Lecture notes: refining an antibody against a basic, two-sided site

The most distinctive feature of this site is an arginine on a target helix, placed where both antibody chains can reach it. The target is a DUF4258 domain-containing protein from the Terrabacteria group, and the binder is an antibody Fv, a paired heavy and light variable domain. No laboratory test stands behind these notes: the structures, and every stated effect on binding, were computed with a structure prediction model. Residues are numbered sequentially along each chain as shown.

Target sequence: MVKPIYFSTHARERMLLRGAIENEVIIAIRSGNWQPAKQGKFSARAQFDFSNQSPINQQFYAYKAVKSIFTDAPEKIVVVTVNVYYFN

Starting design: VH: EVQLVESGGGLVQPGGSLRLSCEASEITISDYYMNWVRQAPGKGLEWVSIIFTDGSSKYADSVKGRFTISRDNSKNTMYLQMNSLRAEDTAVYYCARNDGDIPFAFWGQGTLVTVSS VL: QSVLTQPPSVSAAPGQKVTISCSGSSSIDIWGQFSWYQQLPGTAPKLLIYDNSQRPSGIPDRFSGSKSGTSATLGITGLQTGDEADYYCGTEDDDTEATVFGGGTKLTVL

Modelled complex:
């Protein structure tokens, strides 16, 4: 059974500020490479081709990595926050 | 000109309580992530708490369960309710505003809290 | 358990340059974004650098920042006596969104 993934209001704000979209977060979580995070949460990270300007500083980068912090409840996954890293 | 003005500091005994206020001018505080940062005399900076635009909050481990950040949008004021105070909570307490992902872009001048027997 | 380590003090003569290091422990995600703050004696801190290398409006370009791995560096050129201050690095813990500051570096301009 595939748990649904929900995004908190806070997570959506962080995604907008940092340049992540829902599909990127979903890909990272569904990849199954989870790491323990603090307070009983988990993290998942994926790298993407980007070749564009970062919304943070307007500089060009070849790649980005999207890292989400989420809870894993019996019936659902809730994304608590998201980080995005830009690099070449 | 944007200003952040802290108040409510003072002398309190261990185990006591205080409420700090941070009143903002020229901005609407609910549009920004707002922080408390403290500095013990002669020591470095220690982040205490943040309140996000949606009203959710985070705390440093050293204050969880004892301190509560909140805001009153009608007064354009953020608060830090400090309970069960300890000597190690003695510090100047600053409020500081994030500008989106720009951390601590603007700071108040601080209010002194002294916890002493 | 300090997560960010800075030298306690640095010094240089007026007109010279100085660098201040900020070393992250292995517990910091290597993708962290560093910020730097200046605190002049008796005043509140002021943001100098965010997102590793970006200067907010009003910060002169003689202040610079960089990141290598889990370490960050603040550079100051053309030192002035008014640069004598404490300097702090900071970063956000990605897991908790808590901020961590370095212990601070006192810059003396001799």
């Amino acid at each position: 059974m595939v748990k649904p993934i929900y995004f908190s209001t806070h997570a959506r704000e962080r995604m907008l500020l940092r340049g992540a979209i829902e599909n990127e977060v979903i890909i990272a979580i569904r990849s199954g490479n989870w790491q323990p995070a603090k307070q009983g949460k988990f993290s998942a990270r994926a790298q993407f081709d980007f070749s564009n300007q970062s919304p943070i500083n307007q500089q060009f980068y070849a790649y980005k990595a999207v890292k989400s912090i989420f809870t894993d409840a019996p019936e659902k996954i809730v994304v608590v926050t998201v980080n995005v890293y830009y690099f070449n | 000109e944007v200003q952040l003005v802290e108040s409510g500091g003072g002398l309190v005994q261990p185990g006591g309580s205080l409420r700090l206020s941070c009143e903002a001018s020229e901005i609407t505080i609910s549009d920004y992530y707002m922080n408390w940062v403290r500095q013990a005399p002669g020591k470095g900076l220690e982040w205490v708490s943040i309140i996000f635009t949606d009203g959710s909050s985070k705390y440093a481990d050293s204050v969880k369960g004892r301190f509560t950040i909140s805001r009153d949008n009608s007064k354009n004021t953020m608060y830090l309710q400090m309970n069960s105070l300890r000597a190690e909570d003695t510090a100047v307490y600053y409020c500081a505003r994030n500008d989106g992902d720009i951390p601590f872009a603007f700071w108040g001048q601080g209010t002194l809290v002294t916890v002493s027997s | 358990q300090s997560v960010l380590t800075q030298p306690p003090s640095v010094s240089a003569a007026p007109g010279q340059k100085v660098t201040i290091s900020c070393s992250g422990s292995s517990s910091i995600d290597i993708w962290g974004q560093f910020s730097w703050y200046q605190q002049l004696p008796g005043t509140a801190p002021k943001l100098l650098i965010y997102d590793n290398s970006q200067r907010p409006s009003g910060i002169p370009d003689r202040f610079s920042g960089s990141k290598s791995g889990t370490s960050a560096t603040l550079g100051i050129t053309g030192l002035q006596t008014g640069d004598e201050a404490d300097y702090y690095c900071g970063t956000e813990d990605d897991d908790t969104e808590a901020t961590v500051f370095g212990g601070g570096t006192k810059l003396t301009v001799l």

The arginine is R14. In the starting model, heavy-chain Y33 packed on it, while light-chain E92 and E97 formed salt bridges with it. More positive charge lay nearby, at target R18, K38, K41, R45 and K67, and the light chain faced much of it with acidic residues. Each candidate below was compared with the baseline, meaning the best design so far.

Shown first is the binder carrying light-chain G32W + E97Y, which was predicted to fall far below the baseline in binding the target. G32, in CDR-L1, had only grazed target Y85. E97, in CDR-L3, had hydrogen-bonded to H10 and T81 and paired with R14. Neither new side chain could be placed reliably. Tyrosine has no negative charge to offer R14, which may have contributed, but the pair cannot be separated. The baseline stayed.

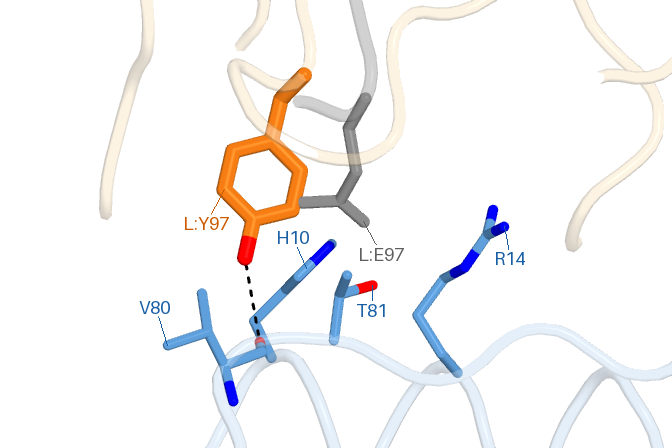
Close-up of light-chain E97Y, with the old side chain in gray, the new one in orange and target residues H10, R14, V80 and T81 in blue. In every panel, a dashed line is a polar contact in that particular model; the text counts only contacts that most of the models share.

With light-chain E97D alone, the binder was predicted to grip the target much worse. Aspartate keeps the negative charge that E97 used against R14, but it is shorter by one carbon. That lost reach is a plausible reason, though the model gave no dependable placement to check it against. The baseline stayed.

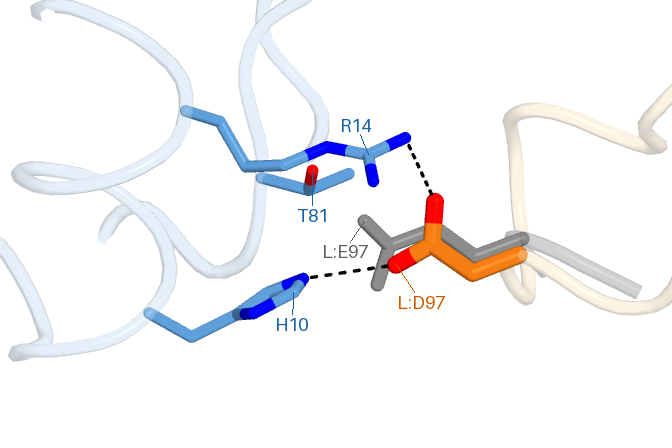
Close-up of light-chain E97D, with target residues H10, R14 and T81.

As long as heavy-chain D54T + light-chain D29T was included, the binder was expected to underperform the baseline, by a plain margin rather than a large one. In CDR-H2, D54 had made slight contact with T9 and H10, and T54 packed on T9. In CDR-L1, D29 had bridged to R45 and K67, and T29 held no lasting contact. Losing a negative charge beside two basic residues probably hurt, although the substitutions were tested only together. The baseline stayed.

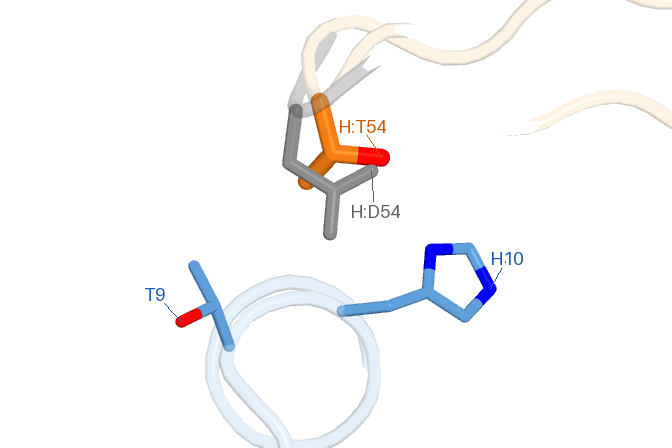
Close-up of heavy-chain D54T, with target residues T9 and H10.

The next candidate carried light-chain G32F + T96V, which was predicted to bind far less well than the baseline. F32 did pack on target Y85, but V96 lost the contact that T96, in CDR-L3, had made with K38. The whole pose also shifted, and E92 lost its salt bridges with R14 and R18. Those lost charge pairs may explain much of the drop; which substitution caused the shift is unclear. The baseline stayed.

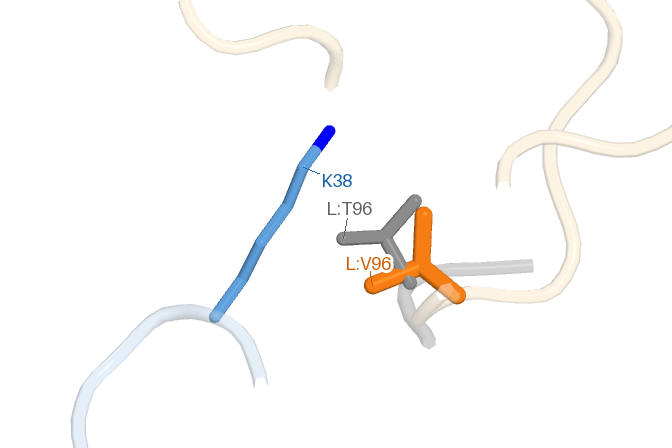
Close-up of light-chain T96V, with target residue K38.

With heavy-chain Y33L + light-chain D93S, the binder was predicted to hold the target much more weakly. Y33, in CDR-H1, had packed on R14, and D93, in CDR-L3, had paired with K38. Leucine is not aromatic and serine is not charged, so either loss could have mattered. The new side chains had no trustworthy placement, and the result cannot be divided between them. The baseline stayed.

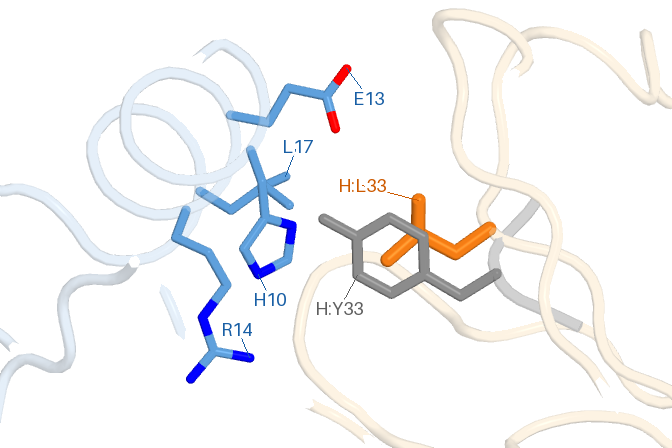
Close-up of heavy-chain Y33L, with target residues H10, E13, R14 and L17.

As long as light-chain E92Y + D94E was included, the binder was expected to trail the baseline by a wide margin. Both positions are in CDR-L3. E92 had bridged to R14 and R18; D94 had bridged to K67, packed on N83 and Y85, and hydrogen-bonded to Y85. E92Y removed a negative charge facing two arginines, a likely cost, while D94E kept its charge but added length. The modelled pose was too uncertain to say more. The baseline stayed.

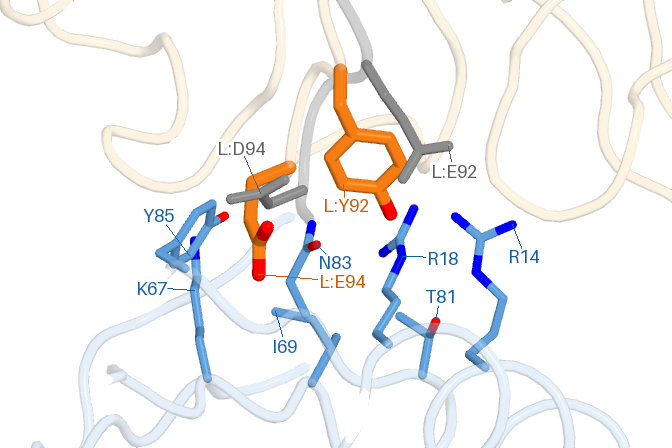
Close-up of light-chain E92Y and D94E, laid onto the earlier design's pose, with target residues R14, R18, K67, I69, T81, N83 and Y85.

Next came the binder carrying heavy-chain Y33F, which was predicted to outperform the baseline in binding the target. Y33 had packed on R14 alone, whereas F33 packed on E13, R14 and L17. The ring was kept and the polar hydroxyl removed, which may have suited the added contact with nonpolar L17. Y33F was carried forward into the new baseline.

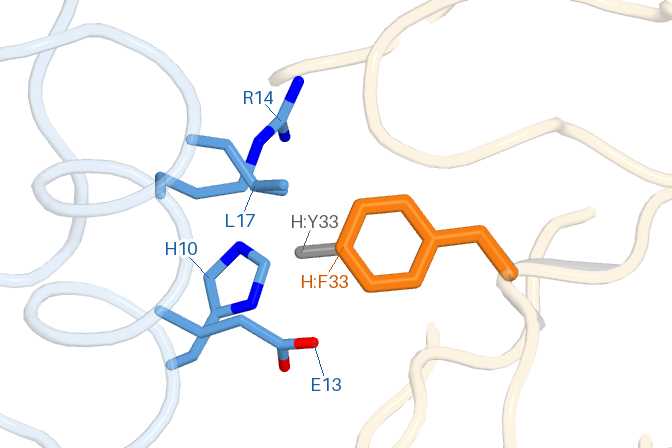
Close-up of heavy-chain Y33F, with target residues H10, E13, R14 and L17.

With light-chain Q54M + D95E, the binder was predicted to grip the target better. M54, in CDR-L2, packed on N57 just as Q54 had. E95, in CDR-L3, kept the contacts of D95 with A37 and K38 and its salt bridge with K67, and also reached I69. The longer acidic side chain may have helped by adding contact without giving up charge, but neither substitution was tested alone. Both entered the new baseline.

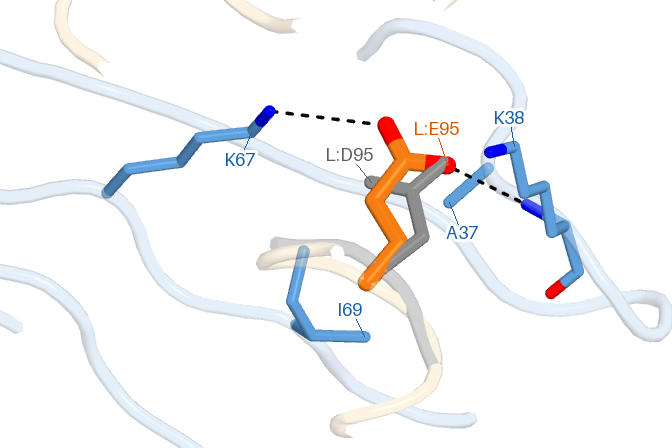
Close-up of light-chain D95E, with target residues A37, K38, K67 and I69.

As long as light-chain M54N + E97D was included, the binder was expected to underperform the baseline by a large margin. N54 made only faint contact with N57 and Q59. D97 kept its links to H10 and R14 but lost T81, which fits the idea that aspartate is too short here. E97D had also done badly alone in the earlier background, so it is a reasonable suspect, though M54N may have added to the loss. The baseline stayed.

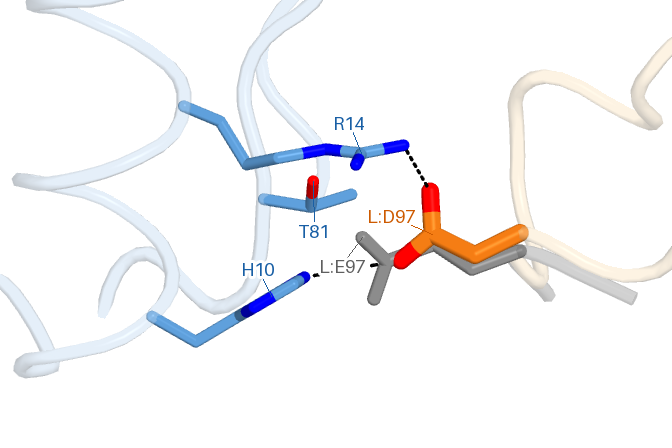
Close-up of light-chain E97D in the candidate with M54N, with target residues H10, R14 and T81.

The following binder carried heavy-chain T53E + light-chain E97D, which was predicted to bind the target far worse than the baseline. T53, in CDR-H2, had hydrogen-bonded to E13 and packed on it. Glutamate would bring a second negative charge towards E13, a probable penalty on top of the shortened residue at 97. No reliable placement emerged for either side chain, so their shares remain unknown. The baseline stayed.

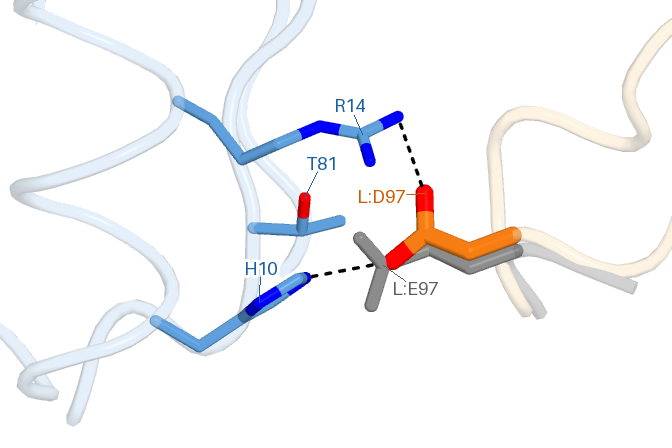
Close-up of light-chain E97D in the candidate with T53E, with target residues H10, R14 and T81.

With light-chain E92R, the binder was predicted to grip the target much worse. E92 had bridged to R14 and R18; R92 instead put a positive charge close to R14. Repulsion in place of attraction is the simplest explanation. Nearby, E95 also lost its salt bridge with K67. The baseline stayed.

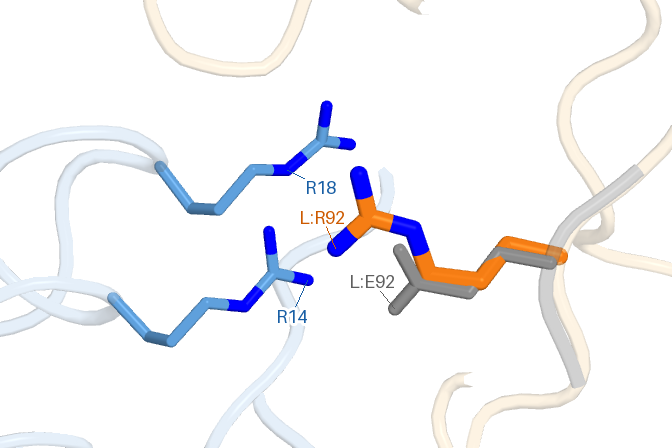
Close-up of light-chain E92R, with target residues R14 and R18.

As long as light-chain Q33R was included, the binder was expected to track the baseline closely. Q33, in CDR-L1, had made no lasting contact. R33 hydrogen-bonded to N83 and to the backbone of V84, but it also lay near the like charge of R18. Those effects may have roughly cancelled. The baseline stayed, without Q33R.

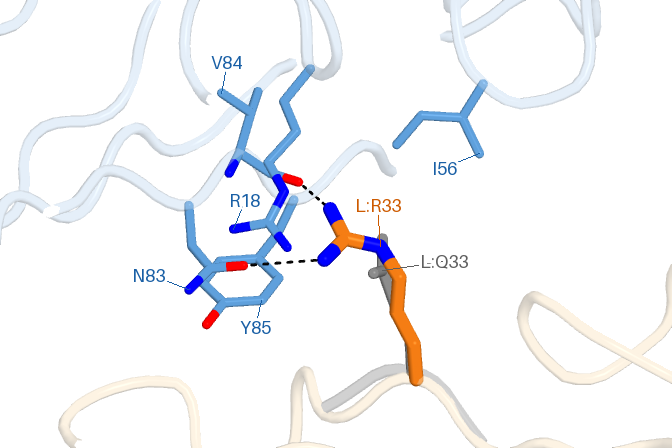
Close-up of light-chain Q33R, with target residues R18, I56, N83, V84 and Y85.

Then came the binder carrying light-chain Q33R + D51P, which was predicted to outperform the baseline. R33 kept its hydrogen bonds and now packed on I56 as well. D51, in CDR-L2, had packed on I56 and hydrogen-bonded to N57; P51 gave up that bond but packed on both residues. Since Q33R alone had made little difference, the gain appears to depend on D51P, perhaps because nonpolar proline suits I56. D51P was not tested without R33. Both substitutions were carried forward.

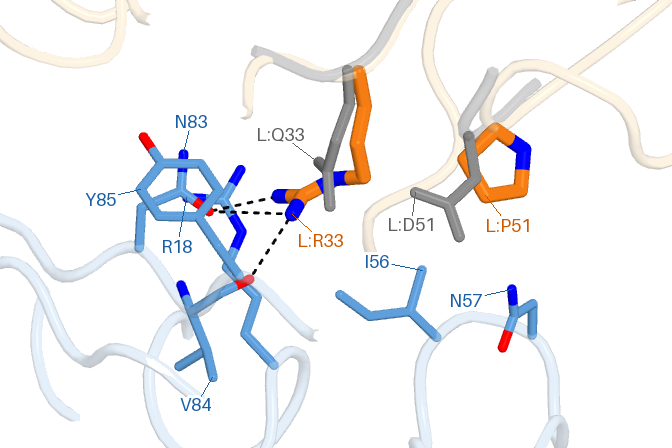
Close-up of light-chain Q33R and D51P, with target residues R18, I56, N57, N83, V84 and Y85.

With heavy-chain F33Y, which restored the original residue, the binder was predicted to grip the target about the same. Y33 lost the contact with L17 but packed on H10, E13 and R14 and hydrogen-bonded to E13. The polar bond may have made up for the lost nonpolar contact in this newer background. The baseline kept F33.

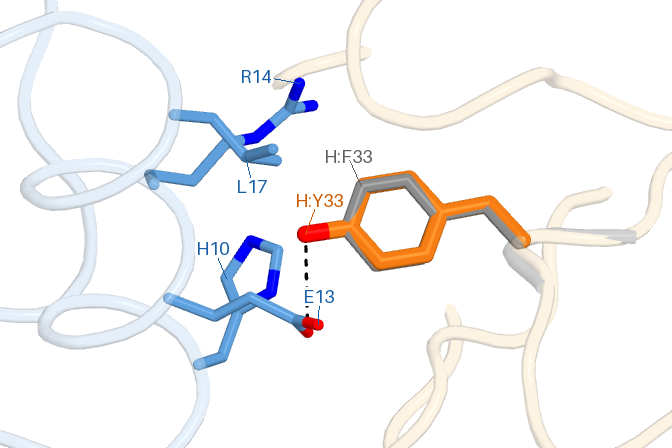
Close-up of heavy-chain F33Y, with target residues H10, E13, R14 and L17.

As long as heavy-chain T53I + light-chain D29E was included, the binder was expected to stay level with the baseline. I53 still packed on E13 but lost the hydrogen bond. E29 kept the salt bridges with R45 and K67 and added packing on Y85. A small loss and a small gain may have offset each other, but the pair cannot show this. The baseline stayed.

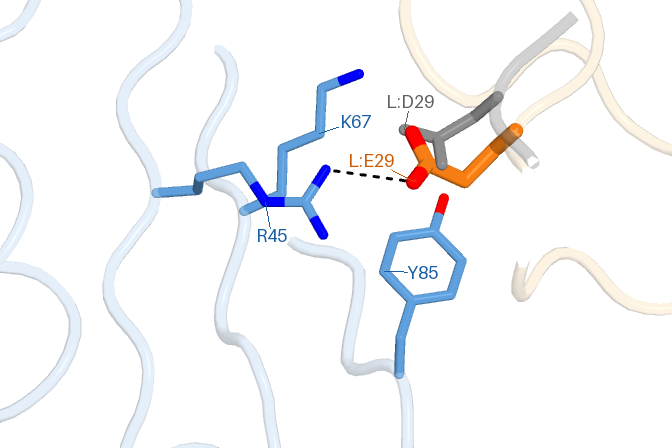
Close-up of light-chain D29E, with target residues R45, K67 and Y85.

The best design overall therefore carried heavy-chain Y33F and light-chain Q33R, D51P, Q54M and D95E. It was predicted to bind far better than the starting design.

Final design: VH: EVQLVESGGGLVQPGGSLRLSCEASEITISDYFMNWVRQAPGKGLEWVSIIFTDGSSKYADSVKGRFTISRDNSKNTMYLQMNSLRAEDTAVYYCARNDGDIPFAFWGQGTLVTVSS VL: QSVLTQPPSVSAAPGQKVTISCSGSSSIDIWGRFSWYQQLPGTAPKLLIYPNSMRPSGIPDRFSGSKSGTSATLGITGLQTGDEADYYCGTEDDETEATVFGGGTKLTVL

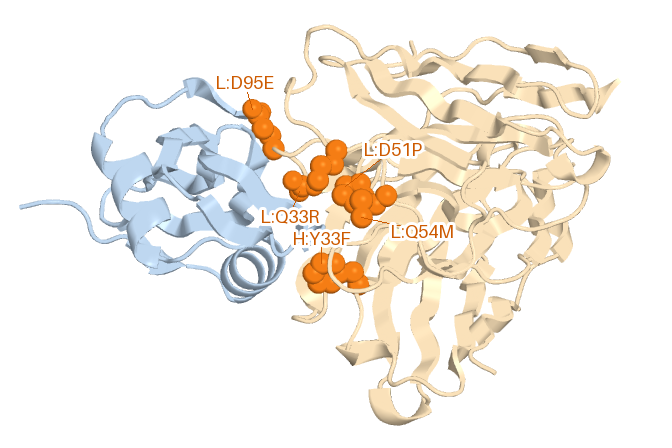
The whole final complex, with the target in pale blue, the binder in pale orange and the side chains that differ from the start as orange spheres.

What does this target want from a binder? Above all, the predictions favor acidic side chains facing its basic patches. Light-chain position 92 should be negative, opposite R14 and R18; arginine there was costly by itself, and tyrosine failed in a pair. Position 97 favors glutamate in particular, since aspartate lost ground even alone. Position 29 appears to need an acid of either length near R45 and K67, and position 95 an acid that reaches K67, with glutamate favored in a paired test. Acidic residues at 93 and 94 also met K38 and K67, but their substitutions were never isolated.

Heavy-chain position 33 favors an aromatic ring against the helix that carries R14. Phenylalanine was better at first, yet tyrosine was equivalent later, so the hydroxyl matters less than the ring seems to. Near I56 and N57, the predictions favor proline at light-chain position 51, at least alongside R33. What to avoid is positive charge facing R14, a shortened acid at 97 and, more tentatively, added negative charge near E13 or a bulky aromatic at light-chain position 32.